The target is the mRNA interferase HigB from Deinococcus.

Target sequence: MNVIAFKTLQAFAAECPDAEASLAAWYKHVRAAEYRSFADVKADFGSADWVEGFIVFNIGGNKYRLIVSPNFTYKTFFVKHILTHRQYDNWEP

Starting binder sequence: MKEELLEVMEIAEDNGNTPLETMEIVFAYYVQENGPPALPEAERTLEEHKAAGVETREDVLAVIDALAAQ

This is the structural model for those sequences.
Amino acid sequence: MNVIAFKTLQAFAAECPDAEASLAAWYKHVRAAEYRSFADVKADFGSADWVEGFIVFNIGGNKYRLIVSPNFTYKTFFVKHILTHRQYDNWEP
Amino acid sequence: MKEELLEVMEIAEDNGNTPLETMEIVFAYYVQENGPPALPEAERTLEEHKAAGVETREDVLAVIDALAAQ
């Protein structure tokens, strides 16, 4: 999949050392994969959820939620947010 | 909006996408954020660029300019 993450979001991730390794592993895995639907994503990421057109990944155990807007036609994930568990509780899609 | 479309183009290029693939990703981002283009001319512009061949970065920039003018 193509992964599109704005530089401001990348800079935020770099300031979170306990998330950085898990995000890098996620990025590397997803870049090498080709998903046709959420079912293919769920097969790779058993804890992934579909929420109102977004895919929510668990990163760093349960510390972070990675919010992605998928486009399966163009094989692209647009990274929207990297949220702490607490920030995710207040997130409105 | 134009700044976001330009950054999407830049990231897609850095990921090793062709100009055509990059244009498709930029358009997909626009539609996700704004819905389909408000003017049919903008959609027609996209299809015209696809039909003429999207071979260069300048072709992608022309689509970005059309979308940003919405």

All structures and effects described here are computed by a structural model, and none has been verified by measurement.

The binder mutation p.Ile25Trp is predicted to impair binding severely. In the starting design, our first baseline, Ile25 extends from helix 2 to meet Asn2, Ile4 and Phe78 on the target's strands. With tryptophan there, the binder cannot be placed reliably, which suggests that the indole is too bulky for this spot.

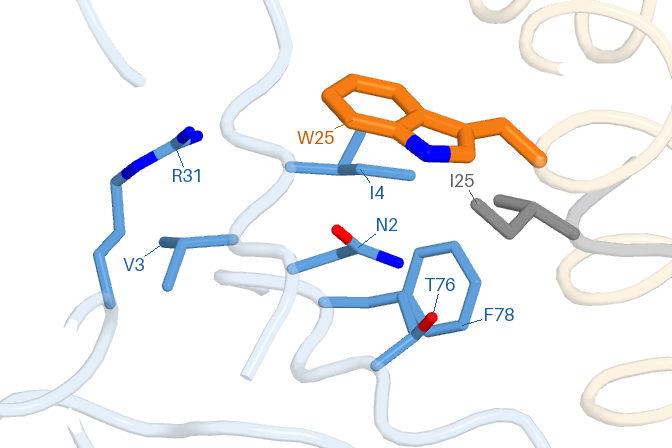
The p.Ile25Trp site, with the old side chain gray, the new one orange, and target residues including Asn2, Ile4 and Phe78 blue. The close-ups each come from a single predicted structure, whose polar contacts are dashed; the text follows the consensus of the predictions, so the two can differ.

In helix 3, p.Lys50Thr is computed to be neutral. The lysine only grazes target Tyr74 and the threonine makes no lasting contact, so little seems to be at stake. The baseline keeps Lys50.

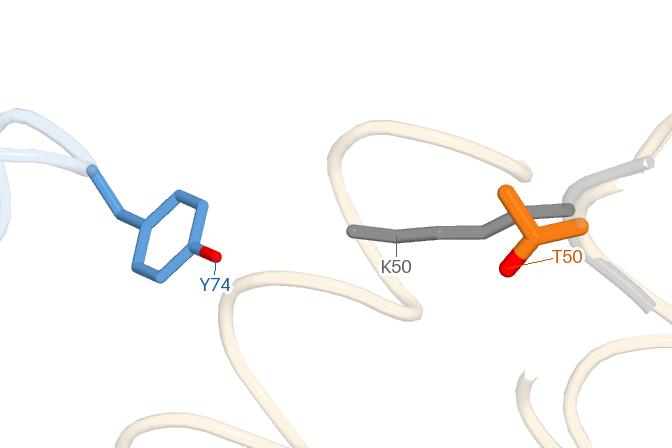
The p.Lys50Thr mutation beside target Tyr74.

The p.Tyr29Val mutant is computed to be strongly unfavorable. Binder Tyr29, in helix 2, lies against two target aromatics, Phe6 and Phe78. A short, branched valine probably cannot span them, and no well-defined complex emerges.

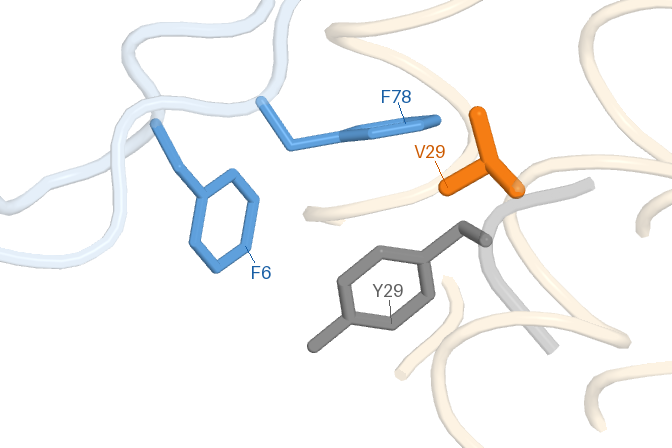
The p.Tyr29Val mutation with target Phe6 and Phe78.

Combining p.Glu10Asp, p.Ile11Leu, p.Asn15Trp and p.Ile25His is predicted to impair binding greatly. In helix 1 of the baseline, Glu10 brushes target Lys7, Ile11 rests on target Ile4 and Phe6, and Asn15 hydrogen-bonds to the backbone of target Val3 while leaning on Arg31. The mutant has no dependable placement. Tryptophan may disrupt the backbone bond and histidine may be too polar for the Ile25 site, but the four effects cannot be separated.

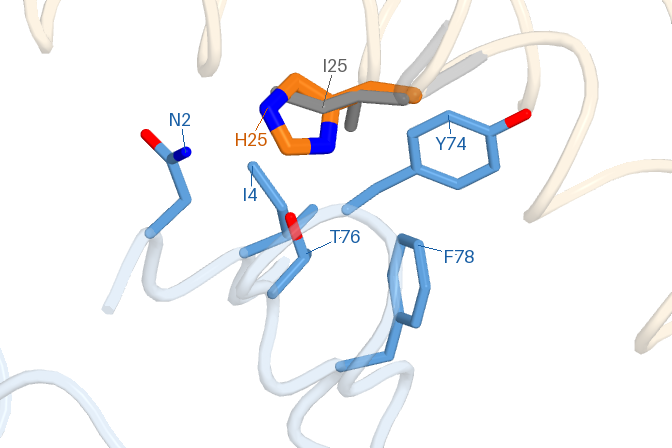
The p.Ile25His mutation, overlaid on the baseline pose, with target Asn2, Ile4 and Phe78.

Back in helix 2, p.Tyr29Lys is predicted to impair binding. The ring that meets target Phe6 and Phe78 is again gone, and the binder's placement is uncertain. The penalty is smaller than with valine, perhaps because lysine's long aliphatic stem replaces a little more of the ring.

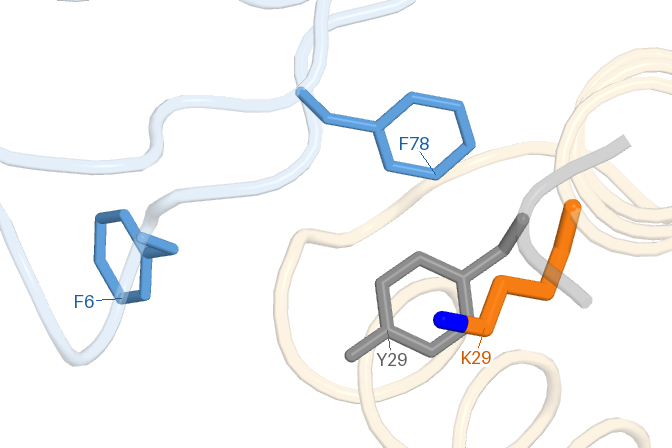
The p.Tyr29Lys mutation with target Phe6 and Phe78.

The helix 1 mutation p.Glu7Trp is computed to be unfavorable. Binder Glu7 lies along target Phe6 and accepts a hydrogen bond from the backbone of target Lys7. An indole cannot stand in as that acceptor, which may be why the mutant finds no clear binding mode.

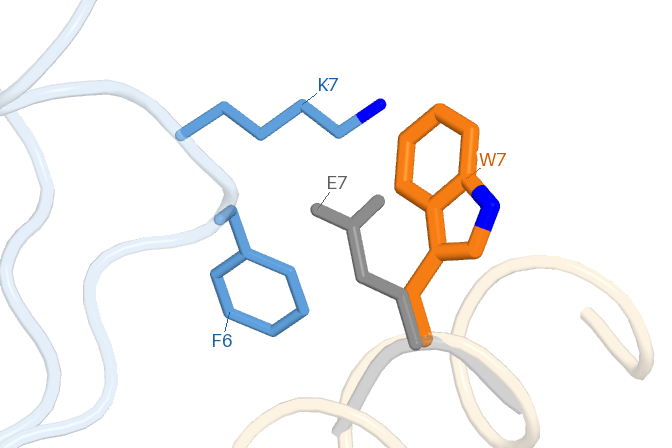
The p.Glu7Trp mutation with target Phe6 and Lys7.

A mutant carrying p.Ile11Val, p.Ile25Ser, p.Ala28Val and p.Glu33Asp is computed to be highly unfavorable. Its position on the target is unresolved, so we can only reason from the old contacts. Both isoleucines give up hydrophobic surface that covers target Ile4, valine adds bulk where Ala28 fits against target Tyr74 and Phe78, and aspartate shortens the side chain that pairs with target Lys80. Any of these could contribute.

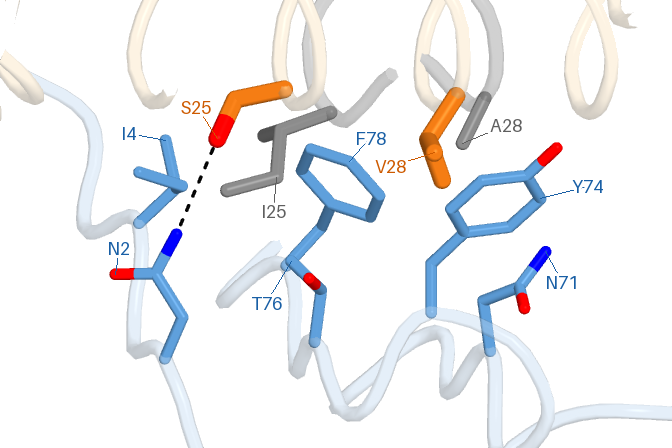
The p.Ala28Val and p.Ile25Ser mutations with target Asn2, Ile4, Tyr74 and Phe78.

In helix 3, p.Pro37Ala is predicted to improve binding greatly, and it becomes the baseline. Neither proline nor alanine makes a persistent contact with the target, but binder Phe27 in helix 2 now settles against target Tyr74. The effect is presumably indirect: alanine restores a backbone NH and removes the constraint of the proline ring, which may let the helices sit better together.

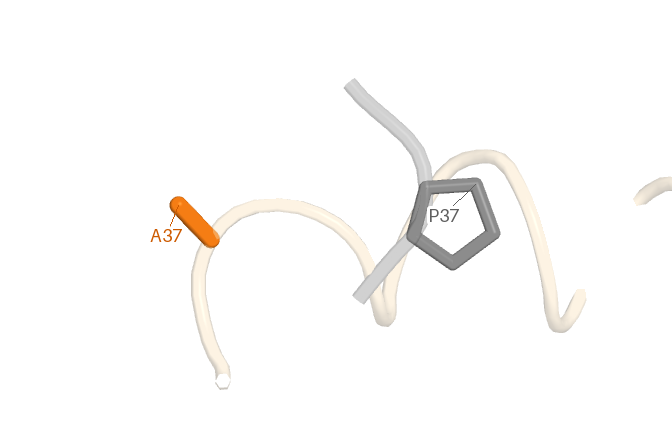
The p.Pro37Ala mutation, with the previous binder overlaid on the new pose and no target residue near enough to show.

On this background, p.Asn15His, p.Glu24Arg, p.Ile25Met and p.Glu33Ile together are predicted to impair binding severely. In the baseline, Asn15 hydrogen-bonds to the target's Val3 backbone and, through its own backbone, to target Arg31. Binder Glu24 lies on target Tyr74, Ile25 covers the strands, and Glu33 forms a salt bridge with target Lys80. Isoleucine cannot keep that bridge, but without a trustworthy model of the complex no single mutation can be blamed.

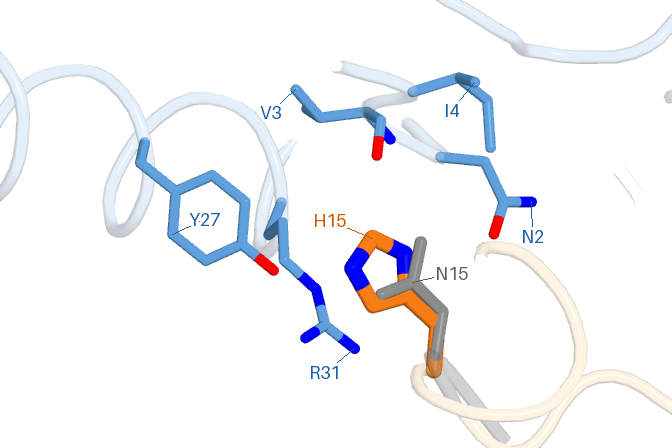
The p.Asn15His mutation, overlaid on the baseline pose, with target Asn2, Val3 and Arg31.

The combination of p.Val8Ile, p.Ala12Val, p.Glu24Asp and p.Phe27Leu is computed to be strongly unfavorable. The first three positions keep their target partners: Ile4 and Phe6 for residue 8, a glancing touch on Ile4 for residue 12, and Tyr74 for residue 24. Leu27, however, loses the contact with Tyr74. Binder Ile11 also leaves target Phe6, and Asn15 trades its backbone-mediated bonds for others to target Asn2 and Arg31. These bonds, and a new one from Gln32 to target Asn71, apparently do not make up for the losses.

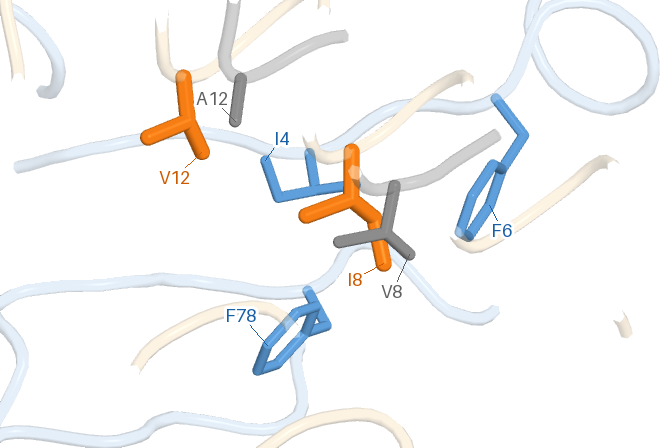
The p.Val8Ile and p.Ala12Val mutations with target Ile4, Phe6 and Phe78.

Introducing p.Asn15Gly, p.Glu24Gln, p.Ala28Leu and p.Gln32Met is predicted to impair binding sharply. Gly15 loses the hydrogen bonds to target Val3 and Arg31, and Met32 touches target Phe78 and Lys80 but lacks glutamine's bond to Ser69. Gln24 and Leu28 both stay on target Tyr74, while binder Glu4 and Glu7 come off target Phe6. Nonpolar contact seems a poor substitute for the lost polar anchors, and glycine may also loosen helix 1.

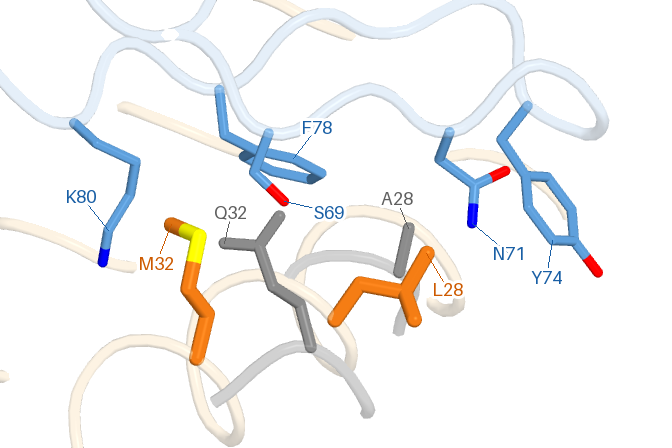
The p.Ala28Leu and p.Gln32Met mutations with target Ser69, Tyr74, Phe78 and Lys80.

With p.Glu7Tyr, p.Ile11Met, p.Gln32Ile and p.Glu33Trp, the computed result is highly unfavorable. Three polar side chains that engage the target's Lys7 backbone, Ser69 and Lys80 become aromatic or aliphatic, and a flexible methionine replaces the isoleucine on target Ile4 and Phe6. No convincing complex forms, plausibly because so many directional interactions go at once.

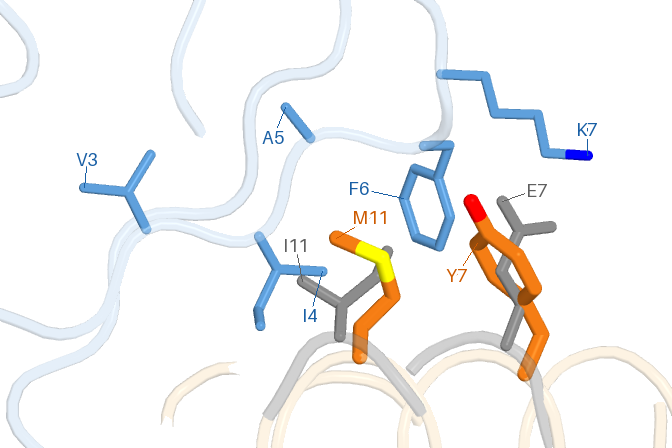
The p.Ile11Met and p.Glu7Tyr mutations with target Ile4, Phe6 and Lys7.

Together, p.Ile11Glu, p.Asn15Gln and p.Gln32Asp are predicted to improve binding, and all three enter the baseline. Glu11 gives up isoleucine's packing on target Ile4 and Phe6, lying instead on Ala5 and hydrogen-bonding to the backbone of Phe6 and Lys7. Exposed NH groups at the start of a helix are natural partners for a carboxylate. Binder Glu7 yields its backbone bond there and forms a salt bridge with Lys7, and both it and Glu4 leave Phe6. Gln15 keeps the bonds to target Val3 and Arg31 and adds packing against the arginine. Asp32 retains target Ser69 and Phe78 while gaining a salt bridge to Lys80. How the benefit divides among the three is unknown.

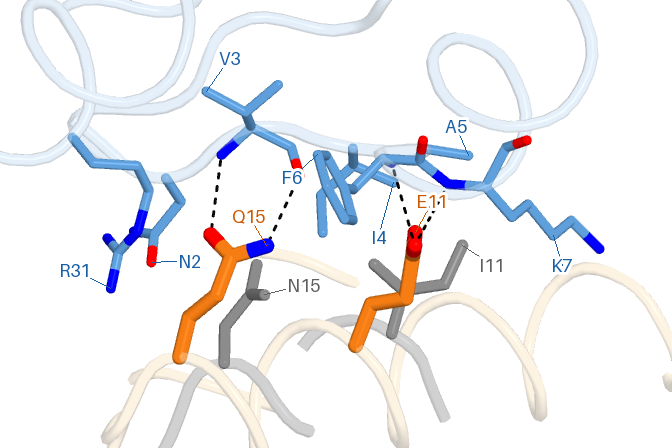
The p.Asn15Gln and p.Ile11Glu mutations with target Val3, Ala5, Phe6, Lys7 and Arg31.

The mutant with p.Glu11Ile, p.Gln15Asn, p.Asp32Pro and p.Leu39Glu is computed to be unfavorable. The two reversions largely restore the earlier helix 1 arrangement, with Ile11 on target Ile4 and Phe6 and binder Glu7 back on the Lys7 backbone. Pro32 loses target Ser69, Phe78 and Lys80 and may distort helix 2, making it a reasonable suspect. Residue 39 stays clear of the target in either form.

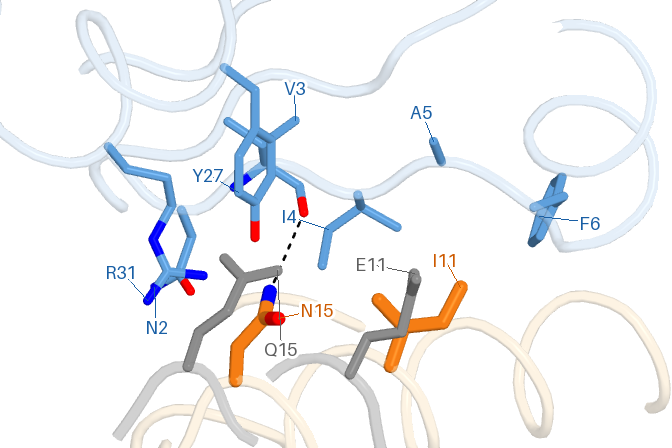
The p.Gln15Asn and p.Glu11Ile mutations with target Val3, Ile4, Phe6 and Arg31.

Making p.Glu7Asp, p.Glu24Asp, p.Tyr29Asp and p.Glu33Ile at once is predicted to impair binding greatly. Asp7 still pairs with target Lys7, and Asp24 still meets target Tyr74. The cost more likely lies further along helix 2, where Asp29 puts a charge instead of a ring against target Phe78, Asp32 slips off that phenylalanine, and Ile33 abandons the salt bridge to target Lys80.

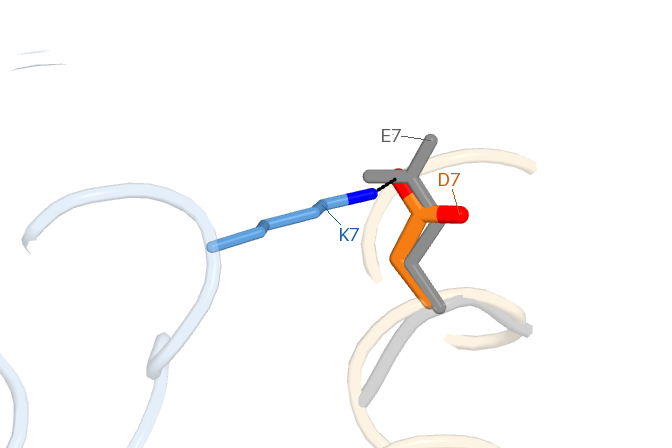
The p.Glu7Asp mutation with target Lys7.

The set p.Val8Thr, p.Gln15Asn and p.Glu24Lys is computed to be strongly unfavorable. Thr8 only skims target Ile4, the shorter Asn15 loses the bonds to target Val3 and Arg31, and binder Glu11 lets go of the Lys7 backbone. Lys24 stays on target Tyr74 despite the reversed charge. Asparagine makes those bonds in earlier designs, so the length needed at position 15 may depend on how helix 1 sits when Glu11 is present.

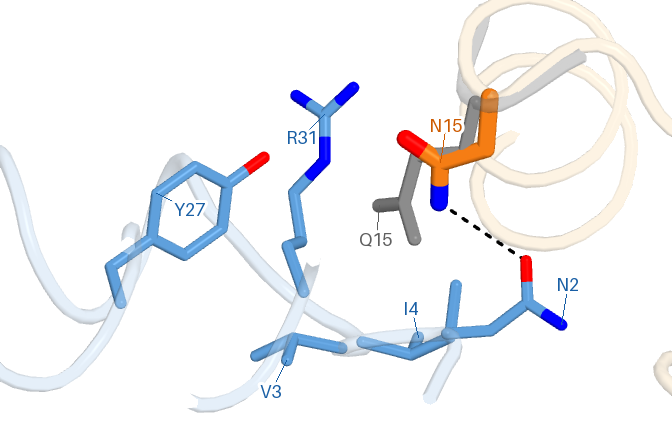
The p.Gln15Asn mutation with target Asn2, Val3, Tyr27 and Arg31.

A mutant combining p.Val8Thr, p.Met9Gln, p.Leu39Tyr and p.Ala52Lys is computed to be favorable, and all four mutations are kept. Here Thr8 rests on target Ile4 just as the similarly shaped valine does, so threonine alone is unlikely to explain the previous result. Binder Glu11 adds packing on target Phe6. Positions 9, 39 and 52 have no stable target contact before or after, and the contacts do not really account for the gain.

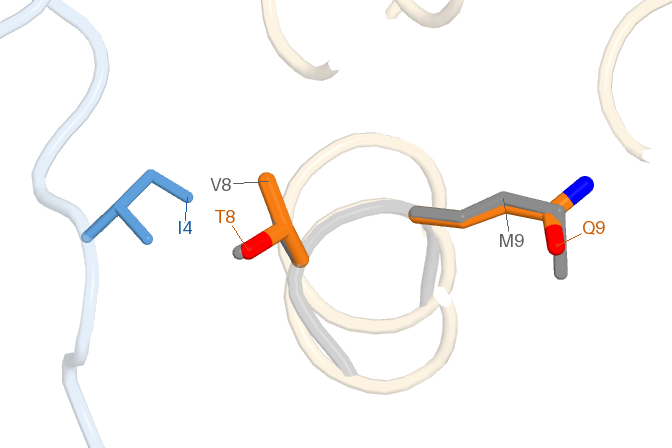
The p.Val8Thr and p.Met9Gln mutations with target Ile4.

This last mutant is the best design overall, with a confidently modelled interface and far better predicted binding than the start. It carries p.Val8Thr, p.Met9Gln, p.Ile11Glu, p.Asn15Gln, p.Gln32Asp, p.Pro37Ala, p.Leu39Tyr and p.Ala52Lys.

Final binder sequence: MKEELLETQEEAEDQGNTPLETMEIVFAYYVDENGPAAYPEAERTLEEHKAKGVETREDVLAVIDALAAQ

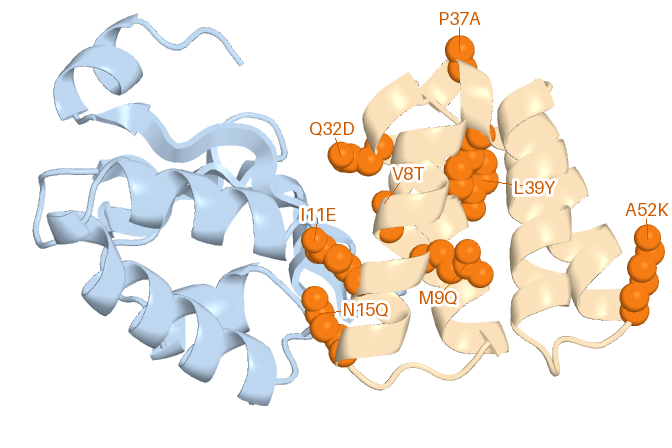
The final complex, with the target pale blue, the binder pale orange, and side chains that differ from the start as orange spheres.

The predictions favor a binder that covers HigB's hydrophobic strand surface and secures the edges with polar bonds. On helix 1, that means a small branched residue at 8 against target Ile4, a carboxylate at 11 for the backbone of target Phe6 and Lys7, and an acid at 7 near that lysine. An amide at 15 reaches target Val3 and Arg31, with glutamine apparently preferred alongside Glu11, and Asn17 in the loop bonds to target Asn2.

On helix 2, the favored designs keep isoleucine at 25, Glu24 and Phe27 against target Tyr74, and a small Ala28 and aromatic Tyr29 against target Phe78. Acids at 32 and 33 share target Lys80, with Asp32 also bonding to Ser69. Away from the interface, alanine is much preferred to proline at 37. Single mutations argue against tryptophan at 7 or 25 and valine or lysine at 29. The combined mutants suggest, less directly, avoiding nonpolar replacements at 15, 32 and 33.